The target is an anti-sigma factor antagonist from Micromonospora.

Target sequence: MKVARHAGDDGVVRLALAGELEMATVETLYDTVAEAIAAGRPGRLVIDLAGVTFCDSTGIGALLDARAAANSSGVAFQATNPRGVTRRTMQITGVFEVLTGATAA

Starting nanobody, numbered sequentially along the chain: QVQLVESGGGSVQAGGSLRLSCAASGRSIIFYNMAWFRQAPGKERENVAVITGVEGDTYYAESVKGRFTISRDNAKNTVYLQMNSLKPEDTAVYYCAAGFKRGGVPTDESAYDYWGQGTQVTVSS

Predicted complex (target, then binder):
């Protein structure tokens, strides 16, 4: 799994994920999220899932952990563009709105 | 790899205070449960305090409740143990430990994968 980081002047840090989000790859997400929160403490962290081709329960758990860590640090969280099986998994497990629909500042 | 280095140990009279620091390097500790353990001469190592990685929940051993406070500064990648109202029975080597969050009770040594070398705390009467 690869992550492209984009920090804007608007206090938003965007992490574009590409590949599979599962047990062997979630460490990359944890590390990147931790760096984004610790280094600048943005007003908002956006995780773009458009490039995610597979996501299992471990991957969902990592996204929820990222949301919890951001919120605990006063950073707004949003996941965007879940597709295919990733979107379906999020909907079936009941976390779709929690991960994608929150618009806290 | 997480590397942990404790500091702030020393000698103090009963009733005094010390603040221990645990500097982490290699990886951010934001998703790690962090804990302090201690080992007195001739005794088994025991959990003193825990702070969880995501929610920041704390746990304290009964023998230190109300006297010790664990905290973390994620920007400095550092965990602290503020020790007040120290007693001679608090004399021990204090260890910092880090474990990636997982289910179960975070007070057991087996929950922690990375350990510091320890810092001596001596409380005299």
């Amino acid at each position: 799994m690869k992550v492209a980081r984009h920090a804007g002047d608007d206090g938003v840090v965007r992490l574009a994920l590409a590949g599979e989000l599962e047990m062997a790859t979630v460490e990359t997400l944890y590390d990147t999220v931790a760096e984004a929160i610790a280094a600048g403490r943005p007003g908002r962290l956006v995780i773009d899932l458009a490039g995610v081709t597979f996501c299992d329960s471990t991957g969902i758990g990592a996204l929820l952990d990222a949301r919890a860590a951001a919120n605990s640090s006063g950073v707004a969280f949003q996941a965007t563009n879940p597709r295919g099986v990733t979107r379906r998994t999020m909907q079936i497990t009941g976390v779709f709105e929690v991960l994608t629909g929150a618009t806290a500042a | 790899q997480v590397q942990l280095v404790e500091s702030g140990g020393g000698s103090v009279q009963a009733g005094g205070s010390l603040r221990l620091s645990c500097a982490a390097s290699g990886r951010s500790i934001i998703f790690y449960n962090m804990a302090w353990f201690r080992q007195a001469p001739g005794k088994e190592r025991e959990n003193v305090a825990v702070i969880t990685g995501v929610e920041g929940d704390t746990y304290y051993a009964e023998s230190v409740k109300g006297r010790f406070t664990i905290s973390r500064d994620n920007a400095k990648n550092t965990v602290y143990l503020q020790m007040n109202s120290l007693k001679p029975e608090d004399t021990a080597v204090y260890y910092c430990a880090a474990g990636f969050k997982r289910g179960g009770v975070p007070t057991d040594e087996s929950a922690y994968d990375y350990w510091g070398q320890g810092t001596q705390v001596t409380v005299s009467s």

Every structure and binding outcome described here is computed rather than measured.

## Mutant 1

What does F31Y/F100L/K101S do to the starting nanobody?

It scores far below the start, which remains the running best. Originally, binder F31 in CDR1 lies against the target's helical residues Y30, V33, A34, D65, A66 and A69. In CDR3, F100 meets target Y30 and K101 meets target D65. The mutant cannot be placed reliably, and no one mutation can be blamed.

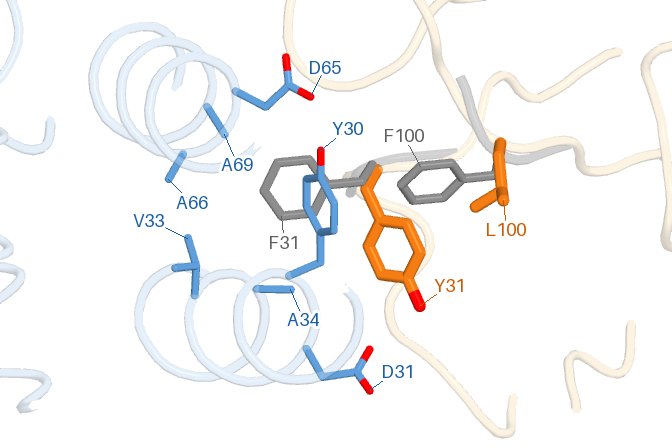
F31->Y/F100->L is laid onto the earlier pose near target Y30, V33 and D65, with old side chains gray, new ones orange and target residues blue. Dashes in these pictures mark polar contacts in a single prediction; some don't hold up in repeat predictions, and the text doesn't count them.

## Mutant 2

How does S28->T/F31->Y/V54->M compare with the start?

The modelled interface deteriorates sharply, leaving no dependable arrangement. Binder S28 only grazes target A34 in the start, while V54 in CDR2 rests on target A68. Tyrosine at 31 recurs, and its hydroxyl may suit the mostly nonpolar site poorly.

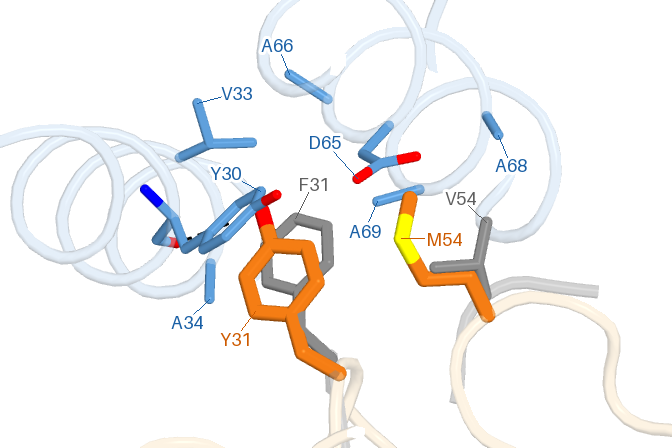
F31->Y/V54->M is shown with target Y30, A34, A68 and A69.

## Mutant 3

What follows from F31->A/V54->F/F100->L?

By the model, this mutant is much less likely to bind, and its position is uncertain. It removes both binder rings that touch target Y30 and enlarges the side chain facing target A68. Lost packing and crowding are both plausible causes.

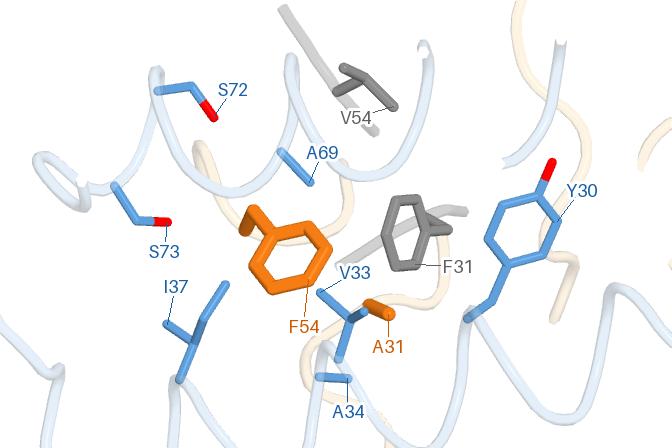
F31->A/V54->F appears beside target Y30, I37, A69 and S72.

## Mutant 4

Where does R27->Y/F31->W/E55->G rank?

It falls far below the running best, with no trustworthy pose. Tyrosine cannot reproduce the salt bridges from binder R27 in CDR1 to target E27 and D31, and tryptophan may be too bulky for the phenylalanine's site. Binder E55 has no persistent contact to lose.

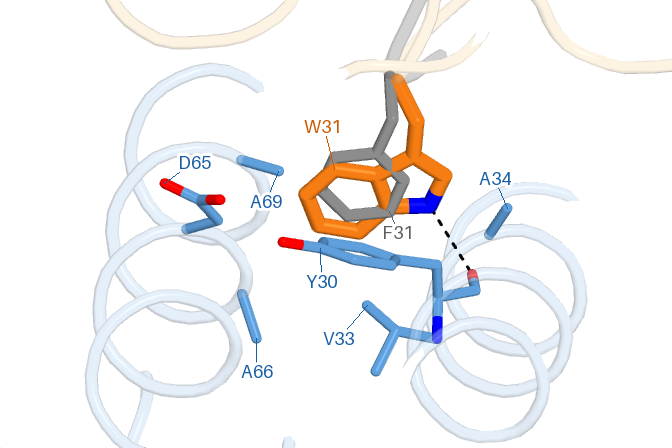
F31->W is drawn among target Y30, V33, A34 and A66.

## Mutant 5

What is the effect of R27->E/E55->D?

Binding becomes far less likely, by the model, which finds no settled placement. Binder position 27 turns from positive to negative beside its former partners, target E27 and D31. Repulsion seems a likelier cause than the conservative change at 55.

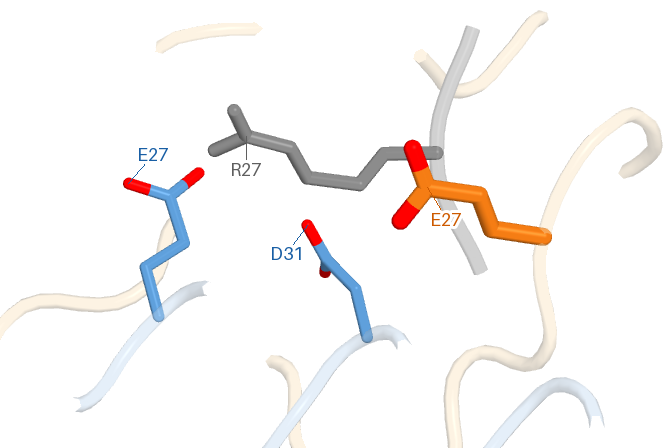
R27->E is shown with target E27 and D31.

## Mutant 6

How does F31->L fare alone?

The modelled interface deteriorates severely, and the binder loses its defined position. Leucine is still hydrophobic, so that property is apparently insufficient. The broad, flat ring probably spans the surface from target Y30 to A69 as a smaller, branched chain cannot.

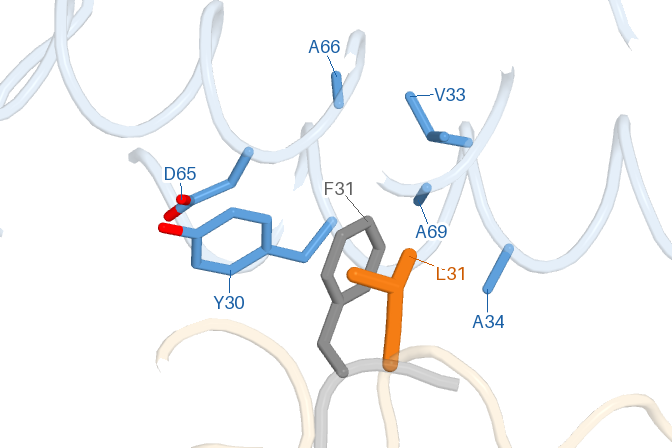
F31->L appears with target Y30, V33, D65 and A69.

## Mutant 7

What happens with F100->R/K101->L/D108->L in CDR3?

It scores above the start and becomes the running best. Binder R100 gives up the phenylalanine's contact with target Y30 to lie against target E27 and form a salt bridge. Binder L101 takes over Y30, whereas the lysine touched target D65. This division of charged and nonpolar roles may explain the gain, though neither mutation is isolated. Binder position 108 makes no lasting contact before or after.

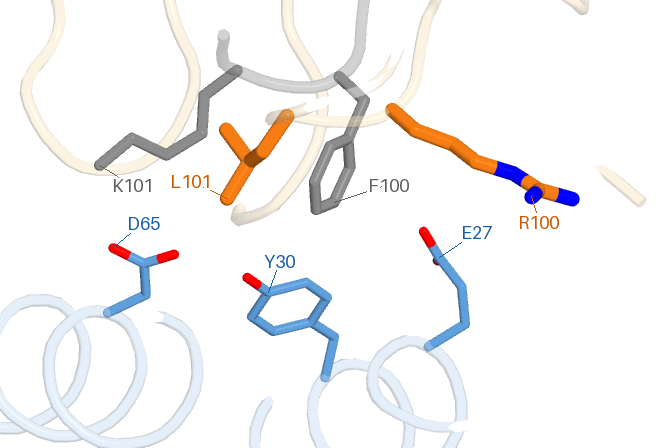
F100->R/K101->L is drawn with target E27, Y30 and D65.

## Mutant 8

With those mutations carried forward, what does S28->L/V105->I/P106->V do?

The mutant scores far below the running best and has no reliable pose. Beforehand, binder S28 merely brushes target A34, and V105 and P106 make no regular contact, so contacts do not explain the drop. Replacing proline might alter the shape of CDR3.

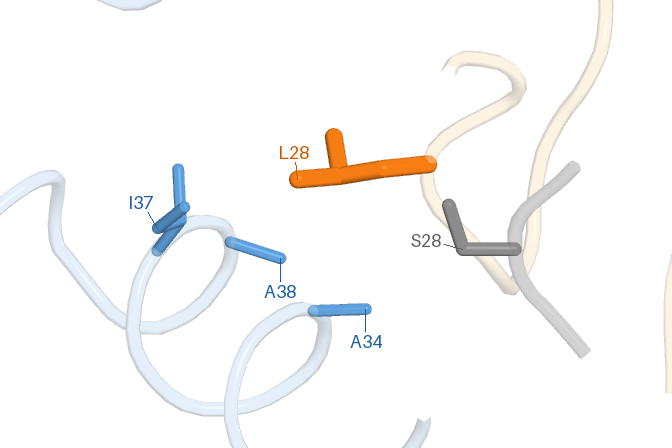
S28->L is shown near target A34, I37 and A38.

## Mutant 9

How does the binder respond to F31->P?

It is far less likely to bind, by the model, and its placement is unresolved. Proline removes the ring lying across the target's helices and restricts the backbone, possibly distorting CDR1 too.

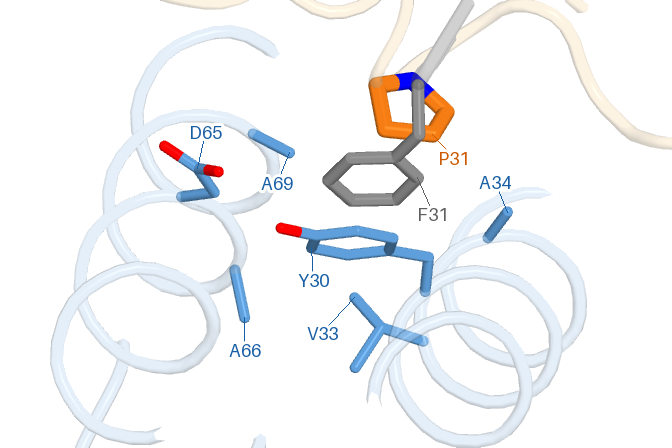
F31->P appears among target Y30, V33, A34 and D65.

## Mutant 10

What comes of I30->L/Y32->F in CDR1?

The modelled interface improves, and both mutations join the running best. Binder L30 sits against target A34 and A69, which isoleucine only skims. Binder F32 gives up the tyrosine's faint contact with target E27, while binder V54 gains target A69. A closer fit over the small alanine side chains is a reasonable explanation.

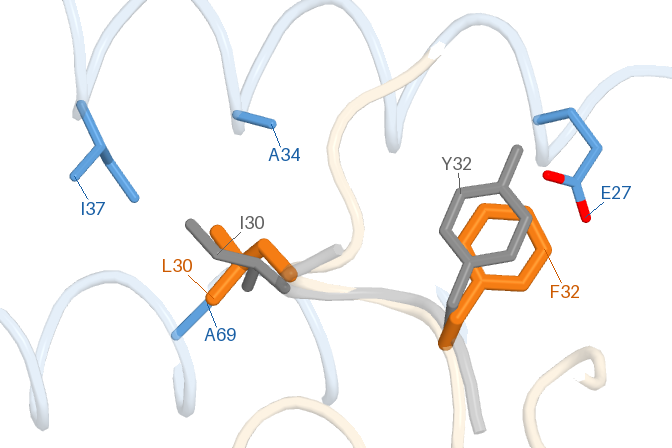
I30->L/Y32->F is drawn with target E27, A34, I37 and A69.

## Mutant 11

Where does L30->N/F31->L stand?

It scores far below the running best, with no credible placement. Polar asparagine replaces the leucine covering target A34 and A69, but F31->L is already damaging alone in mutant 6, so the asparagine's own cost is unknown.

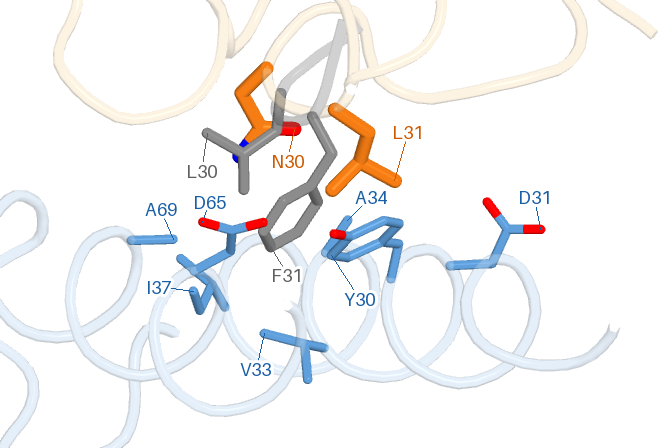
L30->N/F31->L is overlaid on the earlier pose beside target Y30, A34 and A69.

## Mutant 12

What does S28->L/G56->N change?

By the model, the mutant is more likely to bind, and it becomes the running best. Binder L28 lies along target A34 and E35, where serine scarcely reaches A34. Binder R100 also renews its packing against target E27, while position 56 in CDR2 stays without regular contact.

The longer side chain at 28 probably helps by covering more helix. Mutant 8 also contains it, which suggests that the drop there comes from the CDR3 mutations or the different background.

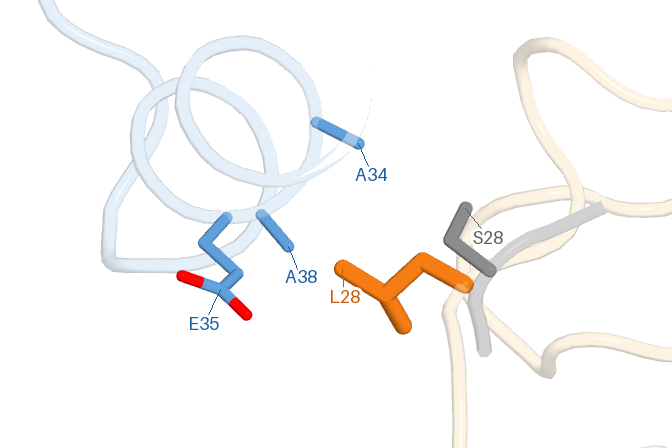
S28->L is shown with target A34, E35 and A38.

## Mutant 13

How does R27->V/F31->Y/R100->L perform?

The modelled interface deteriorates greatly, and no clear pose emerges. Uncharged side chains replace both arginines that pair with target E27, and the central ring gains a hydroxyl. Any of these could contribute.

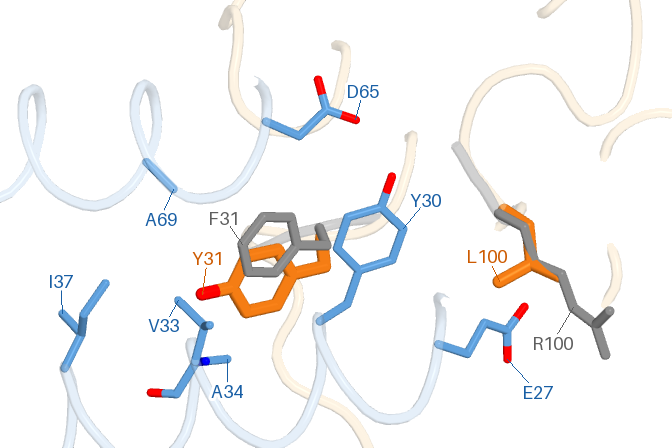
F31->Y/R100->L is superimposed on the earlier pose near target E27, Y30 and D65.

## Mutant 14

What is the result of L28->Q/F31->P?

The model makes binding much less likely and cannot position the binder with confidence. Glutamine may weaken the packing against target A34 and E35, but mutant 9 suggests that proline at 31 is enough to explain the outcome.

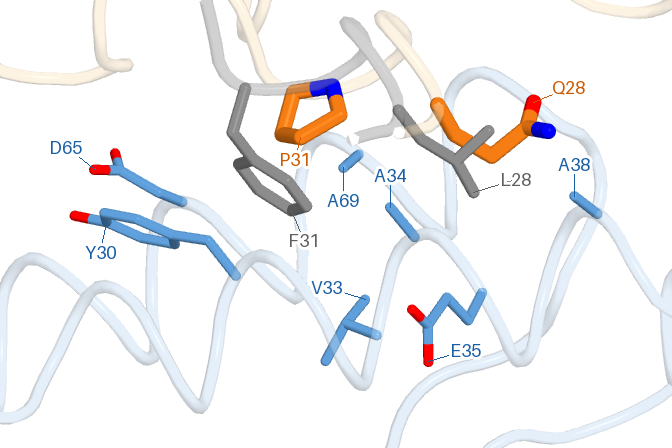
L28->Q/F31->P appears with target Y30, A34, E35 and A69.

## Mutant 15

How does L28->S/G53->A compare?

It scores below the running best. Back as serine, binder residue 28 loses target E35 and hardly meets A34, while position 53 has no consistent contact either way. In CDR3, R100 loses its salt bridge to target E27, although L101 gains target Y30 and R102 pairs with target D65. The result fits a useful role for L28, without excluding an effect of G53->A.

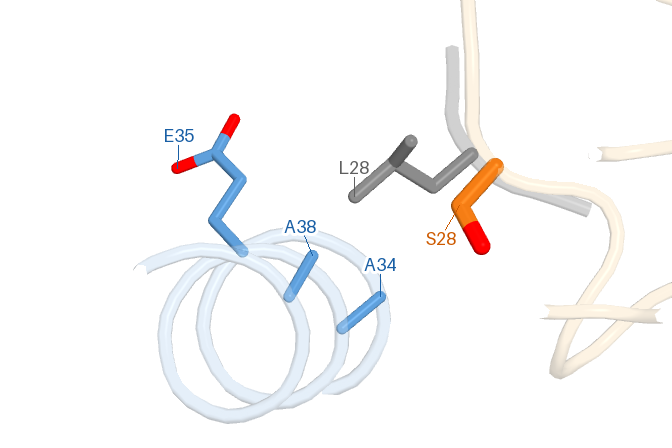
L28->S is drawn beside target A34, E35 and A38.

## Mutant 16

What does R27->S do by itself?

The modelled interface deteriorates, so arginine stays. Serine makes no stable contact in place of the salt bridges to target E27 and D31. Binder R100 picks up a bridge to D31 and binder L101 meets target Y30, but these apparently fail to compensate.

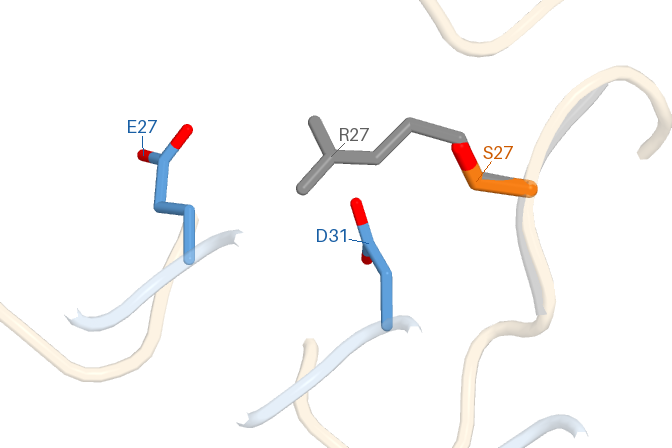
R27->S is shown near target E27 and D31.

## Mutant 17

How does V54->Y turn out?

It scores above the running best and is kept. Binder Y54 retains the valine's packing against target A68 and A69, and also lies against target D65 and hydrogen-bonds to it. Tyrosine seems to suit this boundary, with a ring for the alanines and a hydroxyl for the acid. Binder L101 gains target Y30 and binder R102 forms a salt bridge with D65, while binder L30 loses target A69.

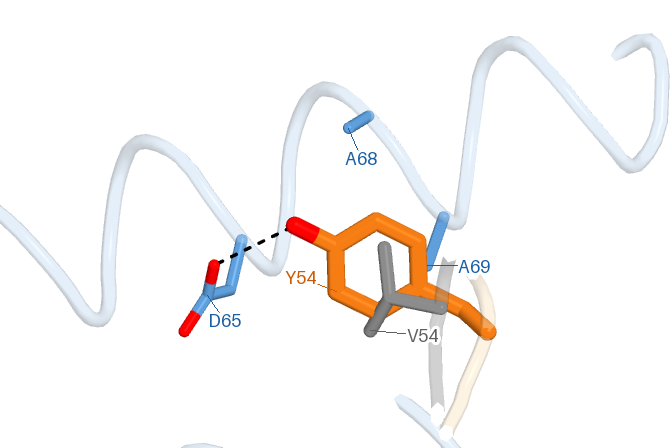
V54->Y appears with target D65, A68 and A69.

## What the target favors

Mutant 17 is the best overall. It carries S28->L/I30->L/Y32->F/V54->Y/G56->N/F100->R/K101->L/D108->L, scores far above the start and has a confidently predicted interface.

Final sequence: QVQLVESGGGSVQAGGSLRLSCAASGRLILFFNMAWFRQAPGKERENVAVITGYENDTYYAESVKGRFTISRDNAKNTVYLQMNSLKPEDTAVYYCAAGRLRGGVPTLESAYDYWGQGTQVTVSS

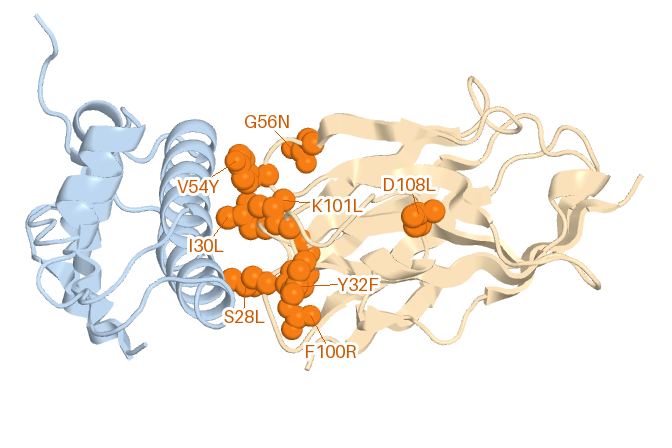
The final complex shows the target in pale blue, the binder in pale orange and side chains that differ from the start as orange spheres.

The predictions favor phenylalanine at binder position 31, against target Y30, V33, A34, D65, A66 and A69. Every mutant replacing it scores far lower, although only leucine and proline are tested alone. Around it, they favor leucines at 28, 30 and 101 to cover the helices near target A34, E35 and Y30, each inferred from combined mutations. Tyrosine at 54 adds packing and a hydrogen bond, and is the only gain traced to a single mutation.

The target's acidic residues call for positive partners: binder R27 for E27 and D31, binder R100 for E27, and binder R102 for D65. Binder F32, N56 and L108 are carried along without demonstrated benefit of their own.

By the model, the changes to avoid are replacing F31, removing or reversing the charge at 27 and, less certainly, shrinking L28 or altering V105 and P106 in CDR3.